# Swapping side chains on a nanobody against a peptidoglycan-binding domain

The surface this nanobody covers belongs to a bacterial peptidoglycan-binding domain-containing protein. It centers on a short loop bearing an acidic side chain, flanked by helices.

Target: AQAPHPKAEPVSLNGAAKPASRDLIAKIQQGLINIAYADVKVDGVAGQQTRNAIRAFEKHYRLPETGEPSEAVLKKLKSIGAL

Starting nanobody: QVQLVESGGGLVQAGGSLRLSCAASGFTISNMNGHWYRQAPGKEREWVAAIRARDGRTHYADSVKGRFTISRDNAKNTVYLQMNSLKPEDTAVYYCNVGELVDSVLEASYWGQGTQVTVSA

The predicted pose of the binder on its target:
Amino acid sequence: AQAPHPKAEPVSLNGAAKPASRDLIAKIQQGLINIAYADVKVDGVAGQQTRNAIRAFEKHYRLPETGEPSEAVLKKLKSIGAL
Amino acid sequence: QVQLVESGGGLVQAGGSLRLSCAASGFTISNMNGHWYRQAPGKEREWVAAIRARDGRTHYADSVKGRFTISRDNAKNTVYLQMNSLKPEDTAVYYCNVGELVDSVLEASYWGQGTQVTVSA
């Protein structure tokens, strides 16, 4: 389910990672669907289901289990033919 | 007692074919996604193929596309991997995995023991 958009997110510099782009997230979602790791919406929004599916994927491929959409996850999905 | 057992591995010359079977007993796999993975010595376990329970759609790693076919026979409670045009780089232990989506995400799953496939030049 989609959460309401929070008002006025503060900008954080305390080690916060750059947010993943909508395009990156959508590509990752499609790859996870193709390999049957998830039935999530390809909407470019990293909700809890998307994060859980990423974590399952990261665990299997021995990536750091962050649950976060990343270029590393996208690269791995491409390398195995999911995209 | 719950089991997932692979069979059909062996030694084959390059260009040859093998058919792997993954038979479940003690539980039904018709509502579970099927997967094949492989692991060569000194390498990470890699995904090979998947078949969705919901609609039977299949997907393959680039390295095996056009040569391997995943399928299922729910009446026999079995997932298959047909491997054609085999290459020495396909040499690995092949593992079957079945799992059910919970909340649209793959959750707890069953693994087989693995079956060795060796492709000689």
């Amino acid at each position: 389910a989609q959460a309401p958009h929070p008002k006025a997110e503060p900008v954080s510099l305390n080690g916060a990672a750059k947010p993943a782009s909508r395009d990156l997230i959508a590509k990752i979602q499609q790859g996870l669907i193709n390999i049957a790791y998830a039935d999530v919406k390809v909407d470019g929004v990293a909700g809890q289901q998307t994060r859980n599916a990423i974590r399952a994927f990261e665990k299997h491929y021995r990536l750091p289990e962050t649950g976060e959409p990343s270029e590393a996850v996208l690269k791995k999905l491409k390398s195995i033919g999911a995209l | 007692q719950v089991q997932l057992v692979e069979s059909g591995g062996g030694l084959v010359q390059a260009g040859g074919s093998l058919r792997l079977s993954c038979a479940a007993s003690g539980f039904t796999i018709s509502n579970m996604n099927g997967h094949w993975y492989r692991q060569a010595p000194g390498k990470e376990r890699e995904w090979v193929a998947a078949i969705r329970a919901r609609d039977g759609r299949t997907h393959y790693a680039d390295s095996v596309k056009g040569r391997f076919t995943i399928s299922r026979d729910n009446a026999k409670n079995t997932v298959y991997l047909q491997m054609n045009s085999l290459k020495p780089e396909d040499t690995a232990v092949y593992y079957c995995n079945v799992g059910e989506l919970v909340d649209s995400v793959l959750e707890a799953s069953y693994w087989g023991q693995g079956t060795q496939v060796t492709v000689s030049a």

Numbering is sequential along each chain, with no antibody scheme. All structures and outcomes here are predictions from modelling, untested by experiment.

Every swap is in the nanobody, often in its binding loops, CDR1 to CDR3. Each variant is built on and compared with the current lead, initially the starting design.

## Proline in place of Leu101

Q: Leu101, in CDR3, rests against the target's Asp39. Can proline do the same job?

A: Predicted affinity is lower, and no reliable bound structure emerges. Proline's ring may restrict the loop while offering less reach.

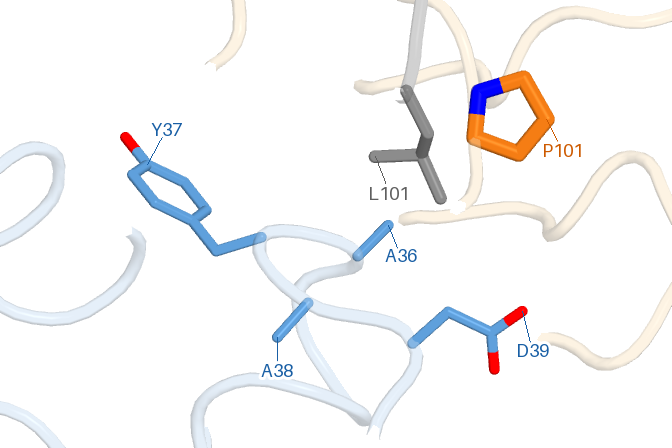
Proline in place of Leu101 near target residues Ala36 to Asp39, with the old side chain gray, the new orange and the target blue. In every panel, a dashed line is a polar contact in that particular model; only those that persist from model to model count as bonds in the text.

## Phenylalanine in place of Asn33, serine in place of Leu101, alanine in place of Val105

Q: Asn33, in CDR1, hydrogen-bonds to the backbone of target Ala36. Leu101 meets target Asp39, and CDR3's Val105 lies against target Gln49, Asn52 and Ala53. What happens when all three change?

A: Predicted affinity is much lower, and the docking is uncertain. Shrinking two nonpolar side chains may cost packing, but no single swap can be blamed.

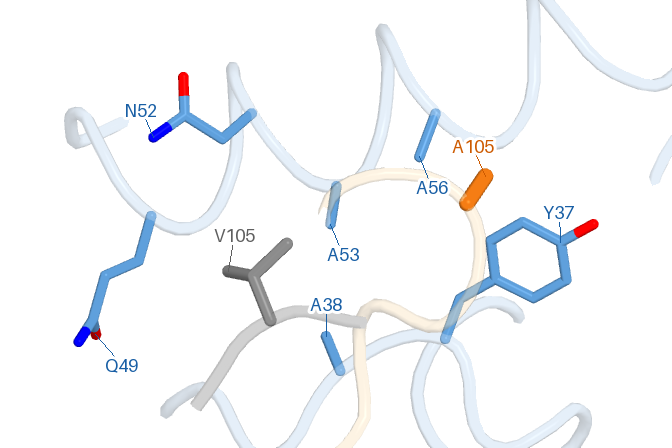
Alanine in place of Val105, overlaid on the earlier pose near target Gln49, Asn52 and Ala53.

## Valine in place of Ser104

Q: Ser104, in CDR3, touches the target's Asp39, and their backbones share a hydrogen bond. Does the side chain matter?

A: Valine gives lower predicted affinity, with no trustworthy pose. It branches right beside the backbone, which might disturb that pairing.

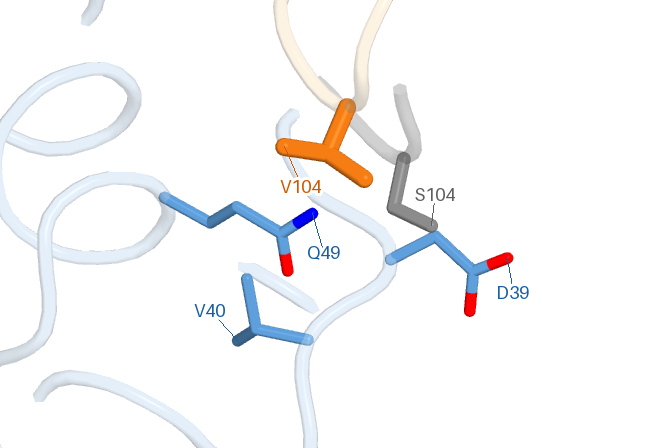
Valine in place of Ser104 near target Asp39, Val40 and Gln49.

## Threonine in place of Ser104, proline in place of Val105

Q: These neighbors link the target's Asp39 to its Gln49 helix. How do they take a double swap?

A: Predicted affinity falls sharply, and the complex cannot be modelled with confidence. Threonine branches like valine and proline constrains the backbone, so either could distort CDR3.

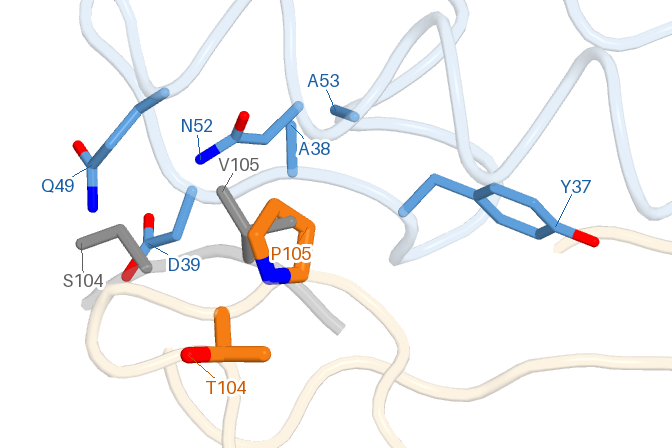
Threonine at 104 and proline at 105 near target Asp39, Gln49, Asn52 and Ala53.

## Leucine in place of Ser104

Q: What does leucine do where serine pairs with the target's Asp39?

A: Predicted affinity is about the same. The backbone bond survives, and leucine also reaches target Gln49. Since it branches farther out, valine's trouble was probably shape more than greasiness.

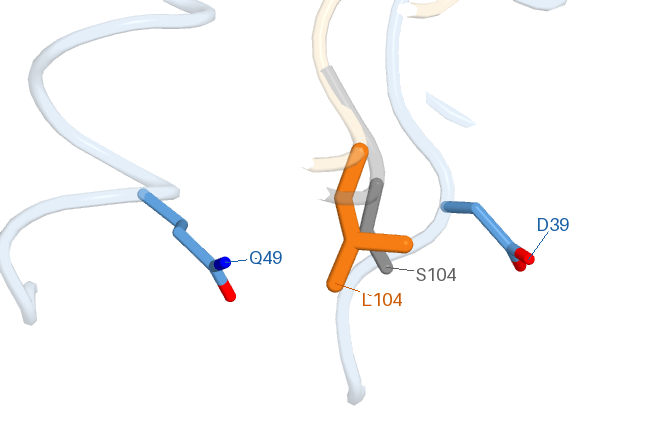
Leucine in place of Ser104 beside target Asp39 and Gln49.

## Asparagine in place of Arg54, leucine in place of Val105, valine in place of Leu106

Q: Arg54, in CDR2, forms a salt bridge with target Asp39. Val105 touches the Gln49 helix, and CDR3's Leu106 lies against target Tyr37, bonded backbone to backbone. Are these replacements interchangeable with the originals?

A: The variant has far lower predicted affinity and no dependable pose. The lost charge or the reshaped nonpolar pair could be responsible.

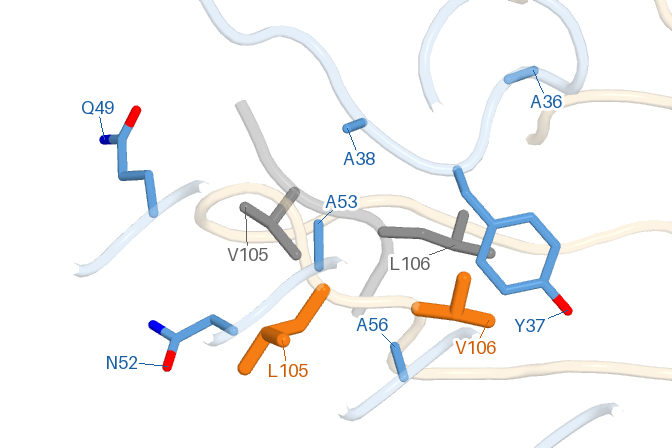
Leucine at 105 and valine at 106 near target Tyr37, Gln49, Asn52 and Ala53.

## Methionine in place of Leu101, asparagine in place of Ser104

Q: Both original residues touch the target's Asp39. What follows from replacing them together?

A: Predicted affinity is essentially unchanged. Met101 lies against target Ala38 instead, while Asn104 keeps the backbone bond to Asp39. Both seem to fit without adding much.

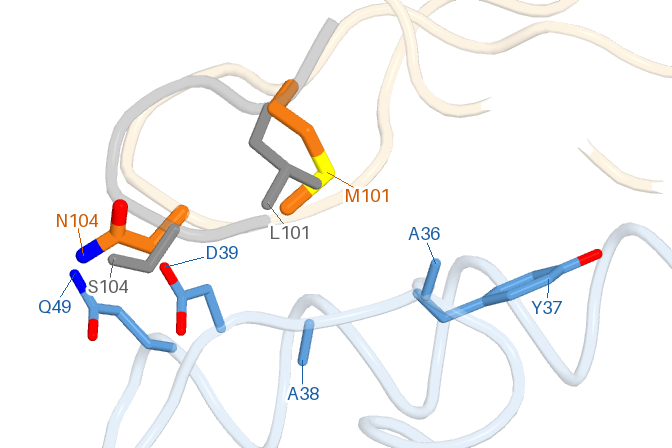
Methionine at 101 and asparagine at 104 near target Ala38 and Asp39.

## Phenylalanine in place of Ser104

Q: How does an aromatic ring fare at serine's spot beside target Asp39?

A: Predicted affinity holds about level. Like leucine, phenylalanine keeps the backbone bond and reaches target Gln49. There appears to be room here, but little reward for filling it.

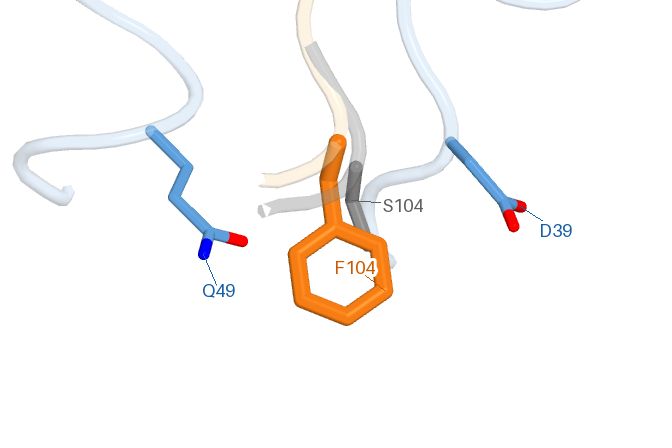
Phenylalanine in place of Ser104 beside target Asp39 and Gln49.

## Threonine in place of Leu101

Q: Can a small polar residue take over leucine's contact with target Asp39?

A: Predicted affinity is lower, and the binding mode is unresolved. Taken with proline and methionine, this suggests that position 101 prefers a longer, flexible, nonpolar side chain.

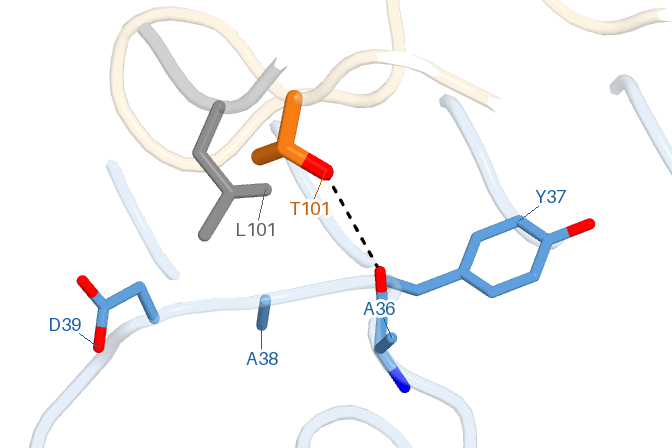
Threonine in place of Leu101 near target Ala36 to Asp39.

## Methionine in place of Leu101, asparagine in place of Ser104, isoleucine in place of Leu106

Q: Leu101 and Ser104 touch target Asp39, and Leu106 pairs with target Tyr37. What does adding isoleucine to the earlier double swap do?

A: Predicted affinity is much higher, and this variant becomes the current lead, carrying all three swaps forward. Met101 touches target Ala38 and Asp39, Asn104 and Ile106 keep their backbone bonds, and the nanobody's Trp47 loses contact with target Ile80.

Because the other two swaps were neutral together, isoleucine makes the difference in this background. The contacts do not show why, though its preference for an extended backbone may steady the pairing with Tyr37.

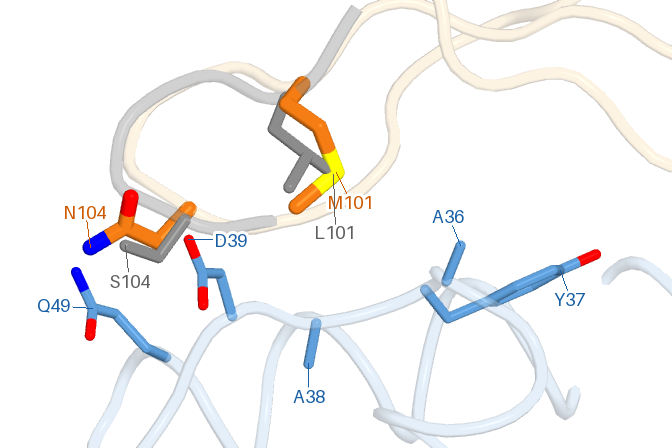
Methionine at 101 and asparagine at 104 among target Ala36 to Asp39 and Gln49.

## Valine in place of Asn33, lysine in place of Arg52

Q: Asn33 bonds to the backbone of target Ala36, and CDR2's Arg52 forms a salt bridge with target Asp39. Is keeping the charge enough?

A: Predicted affinity is far lower. Lys52 retains the bridge, and both new residues touch Ala36, but valine cannot make the hydrogen bond. The nanobody's Arg54 also loses its bridge to Asp39, amid other shifts. A weakened polar network is a plausible cause.

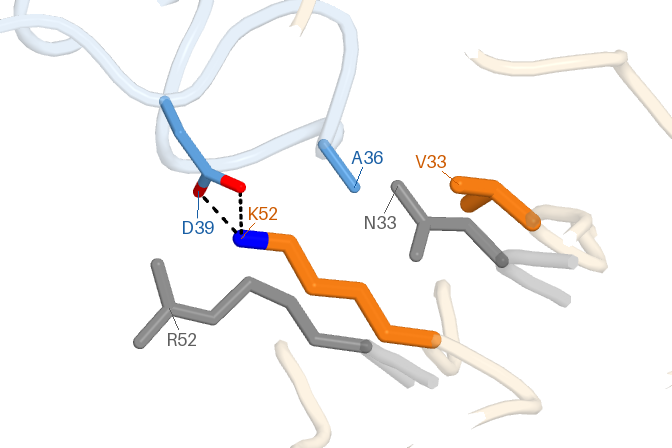
Valine at 33 and lysine at 52 beside target Ala36 and Asp39.

## Threonine in place of Arg54, aspartate in place of Asn104, lysine in place of Ile106

Q: Arg54 and Asn104 engage target Asp39, while Ile106 lies on target Tyr37. What does rearranging the charges do?

A: Predicted affinity drops steeply, with no convincing pose. The variant removes a positive partner for Asp39, puts an acid near it and charges a nonpolar contact. Any of these could hurt.

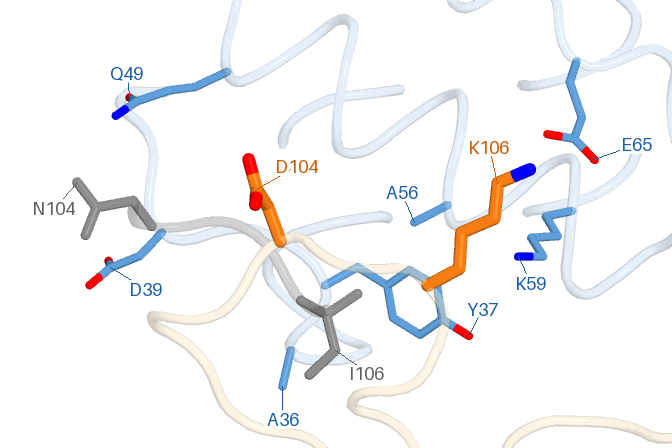
Aspartate at 104 and lysine at 106, overlaid on the earlier pose near target Tyr37, Asp39 and Gln49.

## Lysine in place of Arg52, asparagine in place of Arg54, methionine in place of Val105

Q: Both arginines form bridges to target Asp39, and Val105 sits against the Gln49 helix. How does this trio fare?

A: Much lower predicted affinity results, and the nanobody's placement is uncertain. Weaker charge pairing and a longer side chain against the helix are both possible causes.

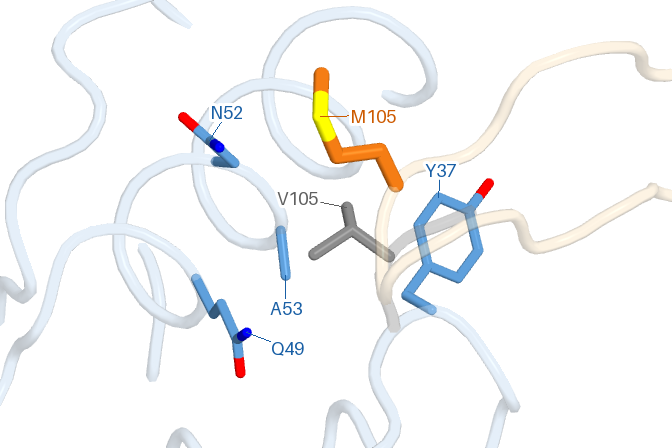
Methionine in place of Val105 near target Tyr37, Gln49, Asn52 and Ala53.

## Serine in place of Asn104, arginine in place of Val105, leucine in place of Ile106

Q: This stretch pairs with the backbones of target Asp39 and Tyr37 and touches the helix. What if two starting residues return around an arginine?

A: Predicted affinity is far lower. Both backbone pairings disappear, as does the bond from the nanobody's Asp103 to target Gln49. Ser104 now touches Gln49, Arg105 meets only Asn52, and Leu106 just grazes target Ala56. Bulky arginine may displace the loop, though giving up isoleucine probably costs something too.

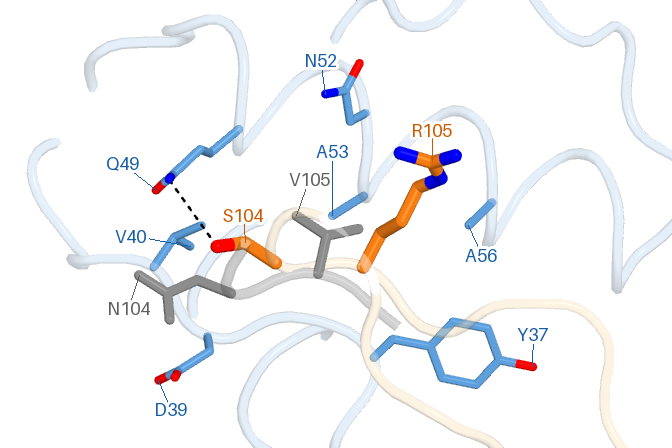
Serine at 104 and arginine at 105 near target Asp39, Gln49 and Asn52.

## Lysine in place of Arg52, aspartate in place of Asn104

Q: Arg52 binds target Asp39 through its charge, and Asn104 through its backbone. How do close chemical relatives perform?

A: Predicted affinity is lower. Both links persist, and Asp104 adds a hydrogen bond to target Gln49, but its negative charge sits close to Asp39. Repulsion is a likely cost, and lysine may contribute.

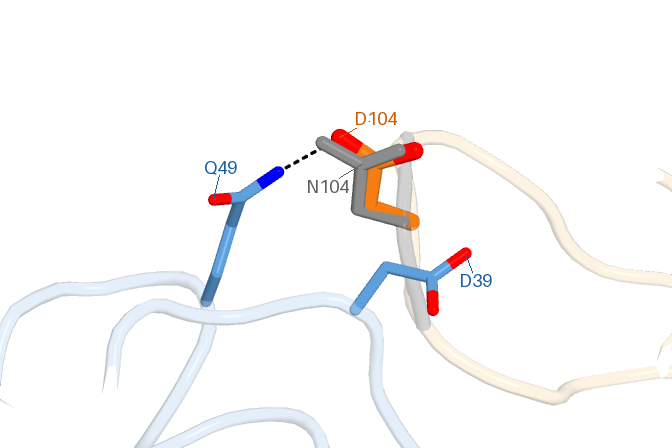
Aspartate in place of Asn104 beside target Asp39 and Gln49.

## Leucine in place of His35, serine in place of Ala50

Q: CDR1's His35 touches target Ala36 and hydrogen-bonds to the backbone of target Ile35. CDR2's Ala50 rests on that same Ile35. What if the polar and nonpolar roles are exchanged?

A: Predicted affinity is higher, so both swaps join the current lead. Leu35 nestles against Ile35 and Ala36, and Ser50 bonds to the backbone of target Asn34, although the nanobody's Tyr37 loses contact with target His60. Covering the nonpolar patch while gaining a new hydrogen bond probably helps, but the two swaps share the credit.

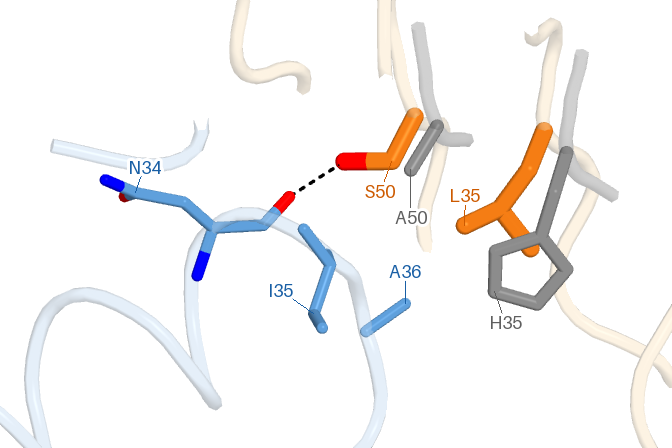
Leucine at 35 and serine at 50 beside target Asn34, Ile35 and Ala36.

## Valine in place of Asn33, tryptophan in place of His59, tyrosine in place of Met101

Q: In the current lead, Asn33 touches target Ala36, CDR2's His59 touches target Asn34, and Met101 lies on target Tyr37 and Ala38. What do a valine and two large rings bring?

A: Predicted affinity is much lower, and no pose is well supported. The rings may crowd the interface, though valine at 33 also appeared in an earlier setback.

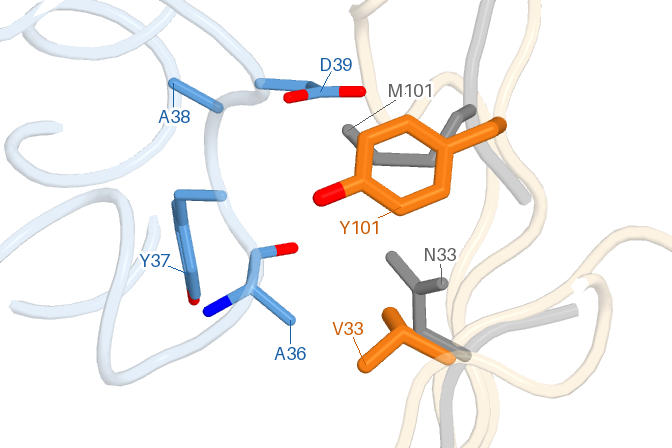
Valine at 33 and tyrosine at 101, overlaid on the earlier pose near target Ala36 to Asp39.

## Tyrosine in place of Asn33

Q: Asn33 rests against the target's Ala36. What does tyrosine alone do there?

A: Predicted affinity is much higher, and the variant becomes the current lead. Tyr33 keeps the Ala36 contact and hydrogen-bonds to target Asp39. The nanobody's Arg57 gains a salt bridge to Asp39, its Met101 reaches Ala36 and its Glu44 meets target Ile80, while its Trp47 leaves target Gly81. Tyrosine's ring probably covers the small nonpolar alanine while delivering a hydroxyl to the acid.

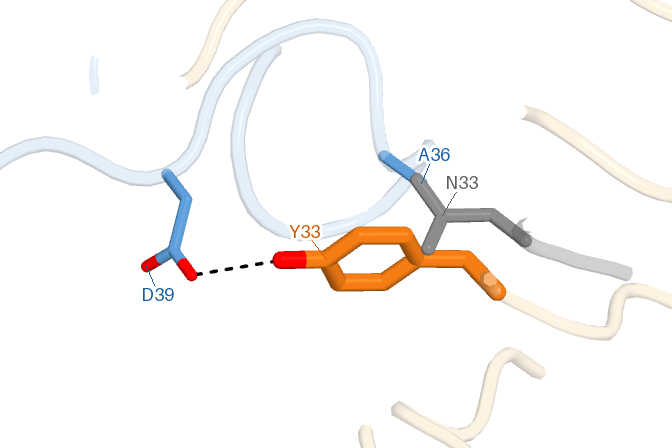
Tyrosine in place of Asn33 beside target Ala36 and Asp39.

## What this target wants from a binder

The best design overall carries Tyr33, Leu35, Ser50, Met101, Asn104 and Ile106. Its interface is modelled with confidence, and its predicted affinity is far higher than the starting nanobody's.

Final nanobody: QVQLVESGGGLVQAGGSLRLSCAASGFTISNMYGLWYRQAPGKEREWVASIRARDGRTHYADSVKGRFTISRDNAKNTVYLQMNSLKPEDTAVYYCNVGEMVDNVIEASYWGQGTQVTVSA

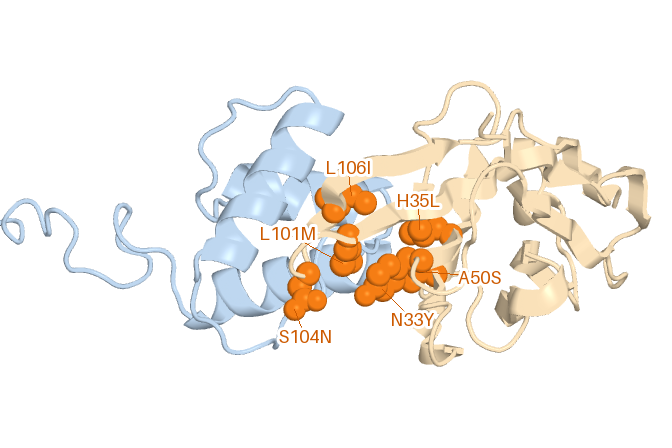
The final complex, with the target pale blue, the nanobody pale orange and side chains that differ from the start as orange spheres.

The predictions favor surrounding the target's Asp39 with positive charges and hydrogen-bond donors, here Arg52, Arg57 and Tyr33. They favor nonpolar cover for target Ile35, Ala36 and Ala38, from Leu35 and a flexible Met101, with little Ser50 bonding to the backbone of target Asn34. The framework's Glu44, Glu46 and Trp47 add contacts around target Ile80, though none was varied.

In CDR3, the models favor keeping the backbone bonds from 104 and 106 to target Asp39 and Tyr37. Position 104 accepts several uncharged side chains that do not branch beside the backbone, and isoleucine does best at 106. Compact Val105 appears to suit the helix.

The predictions argue against proline or threonine at 101 and valine at 104. With less certainty, since these swaps always came in groups, they also discourage an acid at 104, a charge at 106, and replacing Val105, Arg52 or Arg54.